# Reshaping a Nanobody Interface Against PilT

The target is a spirochete (Spirochaetota) protein annotated as twitching motility protein PilT, and the sequence used may be a single domain of it.

Target sequence: MNILLDTHIALWSLVDDSRLDKKARTMIEREDNRIFWSVASMWEVAIKHSLKPDRIPLSGAEFLHYCEQAGYECLPIRERHVMALESLPLIHADPFDRILVSQALAEAMVLLTHDTILSGYGEPVVVV

The binder is a nanobody.

Starting design: QVQLQESGGGLVQAGGSLRLSCAVSGSSFSKVIMDWYRQAPGKQRELVASLIGNGATGYADSVKGRFTITRDNAKNTVYLQMNSLKPEDTAVYYCHALLFEDEDSDDMPGYWGQGTQVTVSS

Residues are numbered sequentially along each chain, without an antibody numbering scheme. All structures and binding effects here were predicted by computation, and none was measured.

The site combined helical residues, including the target's Leu11, Trp12, Val15, His65, Tyr66 and Gln69, with loops carrying Asp16, Arg19 and Arg55. Each step applied one or more swaps to the running best, initially the starting design, and was compared with it.

## Step 1: I52E and G58I

In the binder's CDR2, Ile52 lay against the target's Tyr66, Gln69 and Ala70, while Gly58 grazed Gln69. The pair ranked lower and gave no reliable binding pose. Burying a charge at position 52 may have been costly, though either swap could have been responsible.

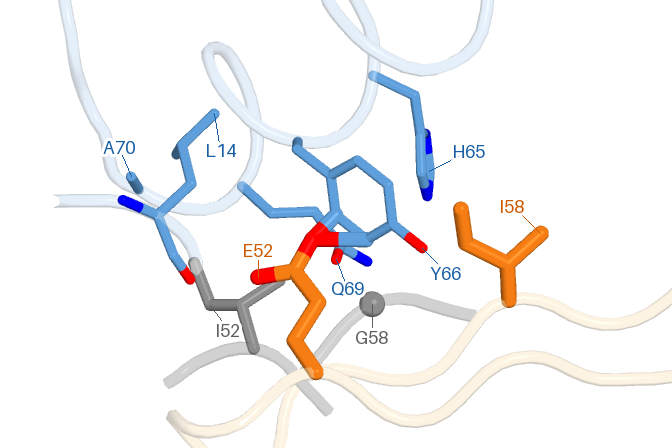
I52E and G58I near the target's His65, Tyr66 and Gln69, with old side chains gray, new ones orange and target residues blue. Here and below, any dashes link polar atoms that lie close in one sampled model; the text goes by what most predictions agree on, which may be fewer bonds.

## Step 2: A56Y

CDR2's Ala56 rested on the target's Gln69 and hydrogen-bonded to it through the backbone. The predicted effect was negative, and the placement became uncertain. A tyrosine ring probably needed more room than this close approach allowed.

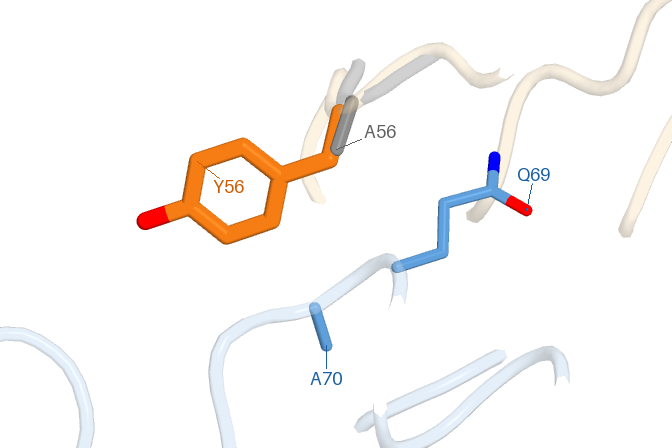
A56Y beside the target's Gln69 and Ala70.

## Step 3: L98R and F100G

In CDR3, Leu98 contacted the target's Leu58, and Phe100 covered its Leu11, Trp12, Val15 and Arg19. This variant was predicted to bind worse, with no dependable pose. Both swaps removed hydrophobic side chains, a plausible cause that could not be assigned to either alone.

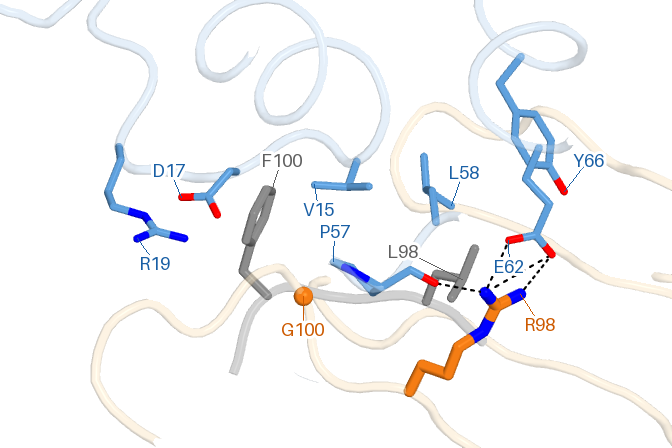
L98R and F100G with the target's Val15, Arg19 and Leu58.

## Step 4: F100Y

Here only the binder's Phe100 changed, on the same largely hydrophobic patch. Predicted affinity stayed about level, and the starting design was kept. Tyr100 touched the target's Trp12, Val15, Asp17 and Arg19, while the binder's Met108 picked up Leu11. Keeping an aromatic ring apparently preserved the fit, with no clear benefit from the hydroxyl.

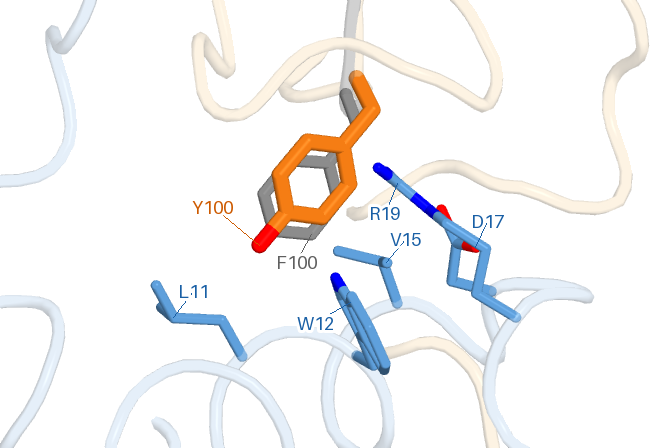
F100Y among the target's Leu11, Trp12, Val15, Asp17 and Arg19.

## Step 5: T57A and S105N

Thr57 in CDR2 only brushed the target's Gln69, as Ser105 in CDR3 did Arg19. The swaps were expected to reduce affinity, and no trustworthy pose emerged. Such light contacts did not explain the loss.

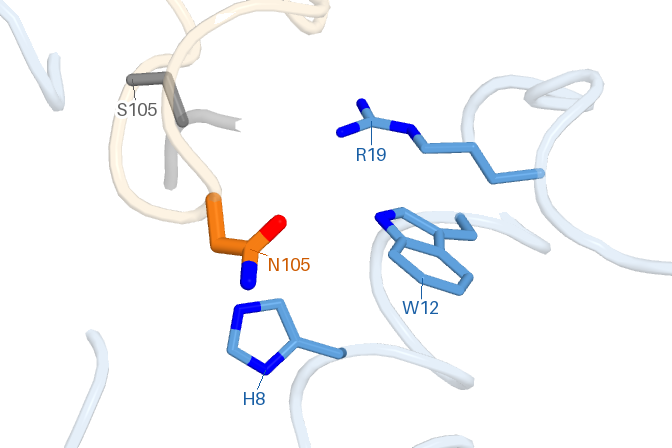
S105N near the target's His8, Trp12 and Arg19.

## Step 6: I52W

The binder's Ile52, seated on the target's Tyr66, Gln69 and Ala70, was swapped alone. The design ranked lower and could not be placed with confidence. Tryptophan is also hydrophobic, so its bulk and shape were the likelier problem.

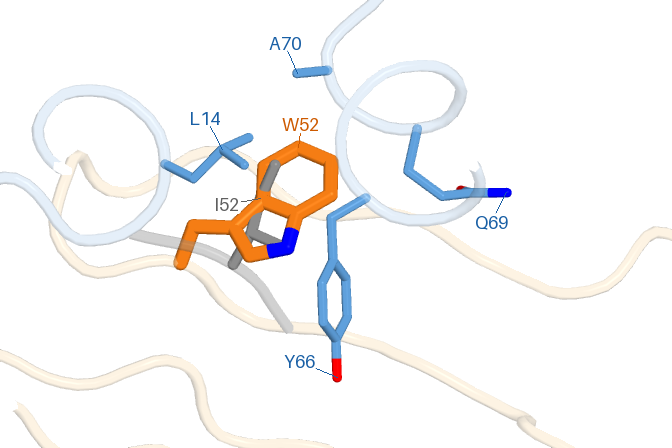
I52W beside the target's Leu14, Tyr66, Gln69 and Ala70.

## Step 7: F100I

Isoleucine replaced the binder's Phe100, which spanned the target's Leu11, Trp12, Val15 and Arg19. Predicted affinity decreased, and the pose was doubtful. Since tyrosine had been tolerated, the patch seemed to need a broad, flat ring that a branched aliphatic chain could not imitate.

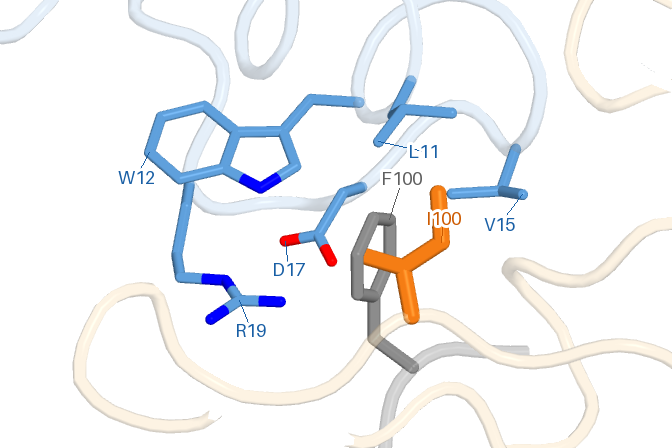
F100I facing the target's Leu11, Trp12, Val15 and Arg19.

## Step 8: K31N and L99T

CDR1's Lys31 leaned on the target's Asp16, whereas CDR3's Leu99 had no lasting target contact. The predicted effect was positive, and both swaps entered the running best.

Asn31 still touched Asp16 and added a hydrogen bond to its backbone, while Thr99 made no stable contact. A short amide may suit this loop better than a flexible lysine, but an indirect contribution from Thr99 could not be excluded.

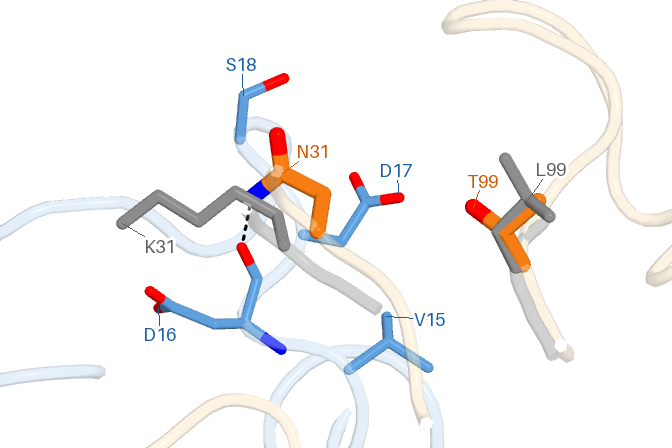
K31N and L99T, shown with the target's Val15, Asp16, Asp17 and Ser18.

## Step 9: G58L

The binder's Gly58 had only glancing contact with the target's Gln69. With leucine there, the nanobody was predicted to bind worse.

Leu58 settled against Gln69, but the binder lost hydrogen bonds from Asn31 to the Asp16 backbone and from Ser50 to His65. Nonpolar contact with a polar residue probably offered too little in return.

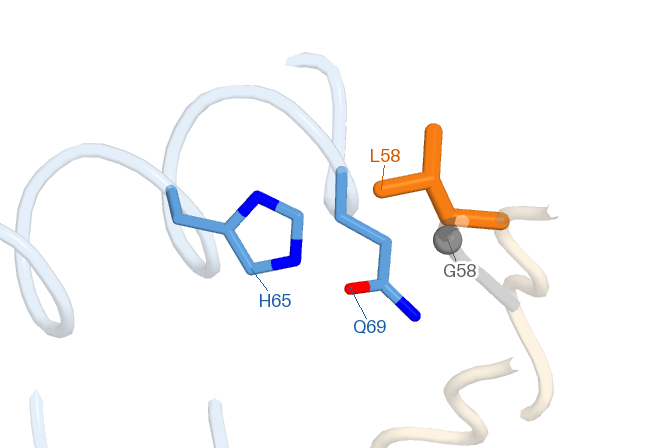
G58L next to the target's His65 and Gln69.

## Step 10: G58R

Arginine now replaced the same glycine at the edge of the target's Gln69. Predicted affinity increased greatly, making this the running best.

The binder's Arg58 lay along the target's His65 and Gln69 and hydrogen-bonded to Gln69, although the binder's Leu47 and Ser50 lost their interactions with His65. Arginine combines a long stem for packing with a hydrogen-bonding tip, which likely suited this polar helix face better than leucine.

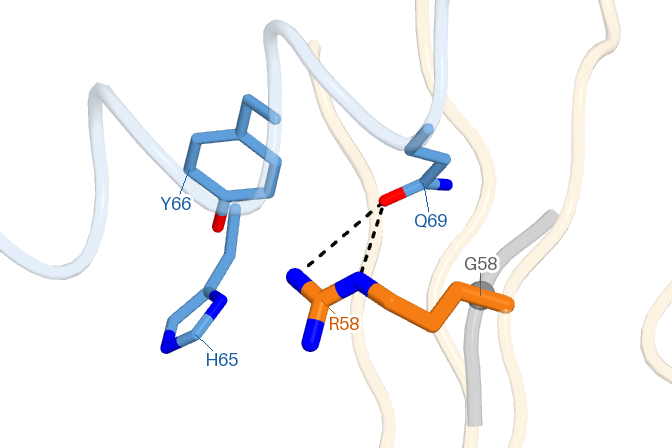
G58R with the target's His65, Tyr66 and Gln69.

## Step 11: I52V and E103P

The binder's Ile52 still sat on the target's Tyr66, Gln69 and Ala70, and CDR3's Glu103 made a backbone hydrogen bond to Arg19. Together the swaps ranked lower.

Both new residues kept those contacts. Elsewhere the binder's Asn54 gained contact with Ala70 and its Asp106 formed a salt bridge with Lys48, but its Ser105 lost a backbone hydrogen bond to Arg19. A smaller side chain at 52 or a stiffer loop at 103 could have been the cause.

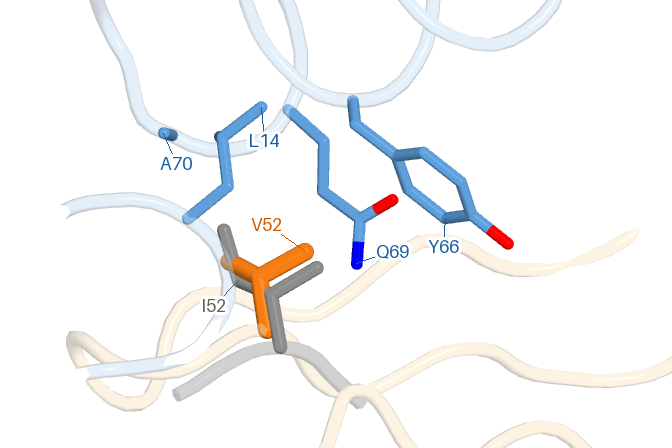
I52V near the target's Leu14, Tyr66, Gln69 and Ala70.

## Step 12: I33V and G53R

CDR1's Ile33 nestled against the target's Leu14, Val15 and Tyr66, and CDR2's Gly53 shared a backbone-to-backbone hydrogen bond with Leu14. The predicted effect was strongly negative, leaving no credible pose. Arginine may have crowded the close backbone approach, and valine may have underfilled the hydrophobic contact, but their effects were not separated.

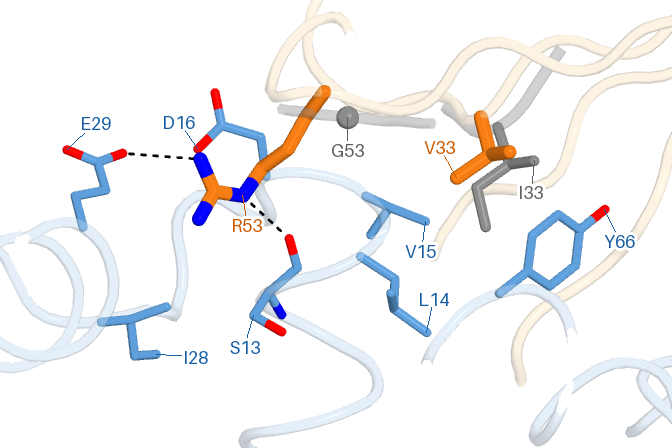
I33V and G53R around the target's Leu14, Val15 and Tyr66.

## Step 13: D106N and D107E

In CDR3, Asp106 touched and hydrogen-bonded to the target's His8, while Asp107 lay against Arg55 in a salt bridge. These conservative swaps were expected to reduce affinity.

Asn106 retained the His8 interactions, and Glu107 formed salt bridges with the target's Lys52 and Arg55 and touched Ile56. The binder's Met108 reached Leu11 but lost its backbone pairing with Arg55. That loss, or the charge removed at 106, may have outweighed the added salt bridge.

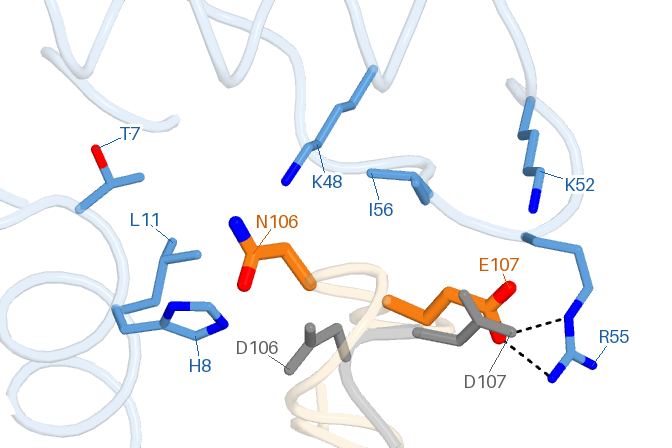
D106N and D107E with the target's His8, Lys52, Arg55 and Ile56.

## Step 14: I52V

This step shortened the binder's Ile52, on the target's Tyr66, Gln69 and Ala70, without the accompanying proline. The variant was predicted to bind worse.

Val52 kept the same partners, and the binder's Asn54 again touched Ala70 and hydrogen-bonded to its backbone. Valine alone was thus enough to lower the ranking, probably because it filled the space less completely.

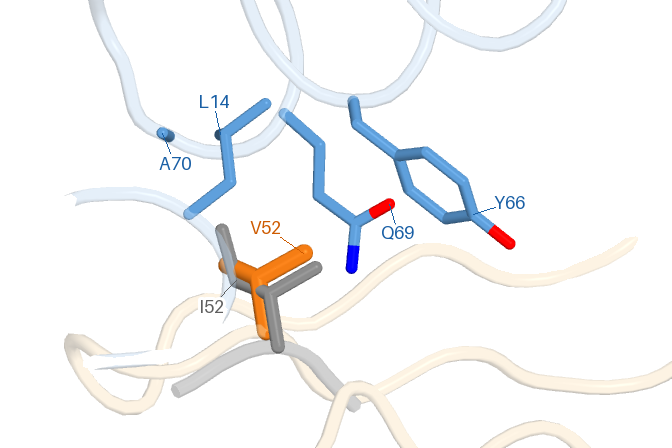
I52V alone, beside the target's Tyr66, Gln69 and Ala70.

## Step 15: P109V

CDR3's Pro109 skimmed the target's Arg55 and Pro57. The swap was expected to enhance affinity and joined the running best.

Val109 itself only brushed Pro57. However, the binder's Leu98 and Met108 now pressed against Pro57, and Met108 also reached Leu11. Removing proline's backbone constraint may have let these residues settle more closely.

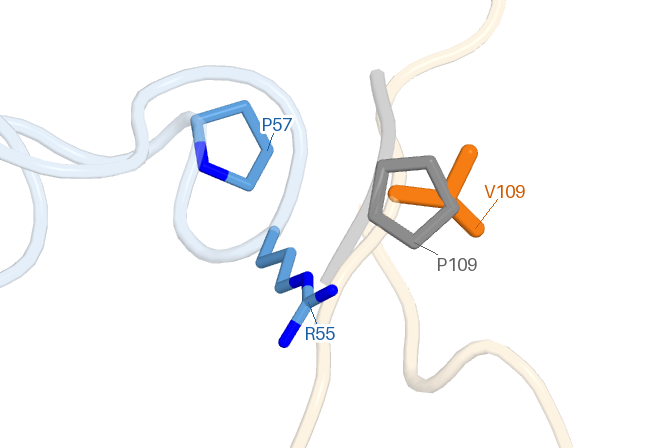
P109V near the target's Arg55 and Pro57.

## Step 16: E103H and D104A

The binder's Glu103 held the target's Arg19 through a backbone hydrogen bond, and its Asp104 made only marginal contact with that arginine. The design ranked about the same, so neither swap was kept.

His103 preserved the backbone bond and added a hydrogen bond to the target's Ser18, while Ala104 remained peripheral. These side chains seemed to matter little, consistent with a contact made by the backbone.

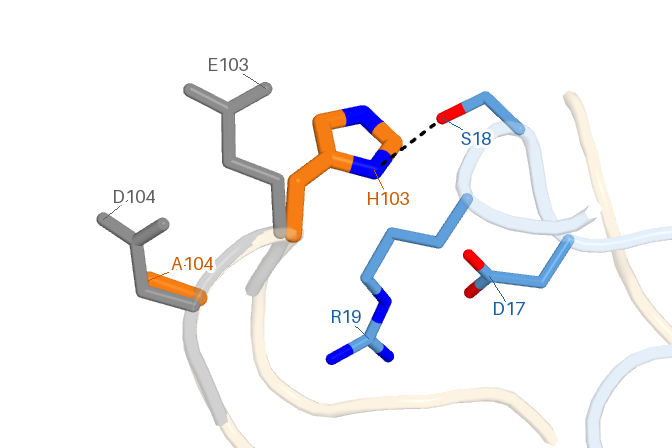
E103H and D104A beside the target's Asp17, Ser18 and Arg19.

## Step 17: E101R

CDR3's Glu101 had formed a salt bridge with the target's Arg55 at the start, but had no persistent contact in the running best. Reversing its charge left predicted affinity essentially unchanged, and the swap was not carried forward. Arg101 hydrogen-bonded to the backbone of the target's Asp54, perhaps too exposed an interaction to help.

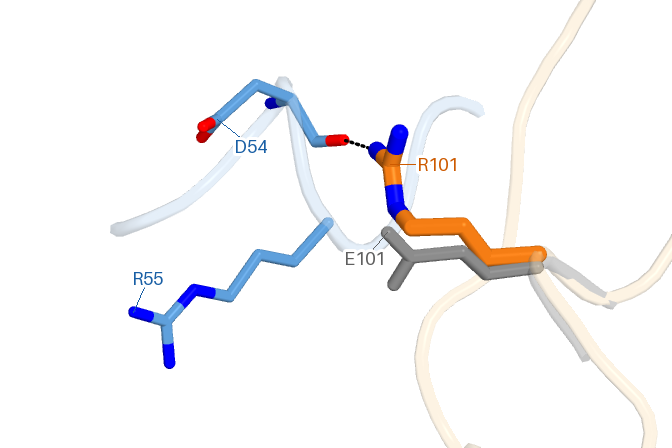
E101R near the target's Asp54 and Arg55.

## The resulting design

The overall best came from step 15 and carried K31N, G58R, L99T and P109V. It ranked far higher than the start, with a confidently modelled interface.

Final sequence: QVQLQESGGGLVQAGGSLRLSCAVSGSSFSNVIMDWYRQAPGKQRELVASLIGNGATRYADSVKGRFTITRDNAKNTVYLQMNSLKPEDTAVYYCHALTFEDEDSDDMVGYWGQGTQVTVSS

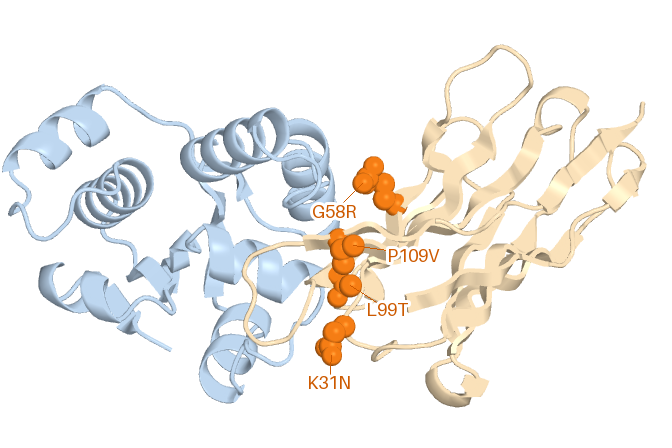
The final complex, with the target pale blue, the binder pale orange and side chains that differ from the start as orange spheres.

## What this target wants

The predictions favored closely fitted hydrophobic side chains at the center: an aromatic ring at binder position 100 over the target's Trp12 and Val15, and isoleucine at 52 against Tyr66, Gln69 and Ala70. The binder's Ile33, Leu98 and Met108 supplied further packing, though none was changed alone.

On polar surfaces, they favored side chains able to hydrogen-bond, above all arginine at binder position 58 against the target's His65 and Gln69. Asparagine at 31, together with threonine at 99, was also preferred. So was valine over proline at 109, apparently for the packing it allowed nearby.

The predictions argued against resizing the binder's Ile52, removing the ring at 100, or placing leucine at 58 or a bulky ring at 56. Paired swaps also suggested preserving the binder's Gly53 and Met108 backbone bonds to the target's Leu14 and Arg55. Extra peripheral hydrogen bonds or salt bridges did not reliably raise predicted affinity.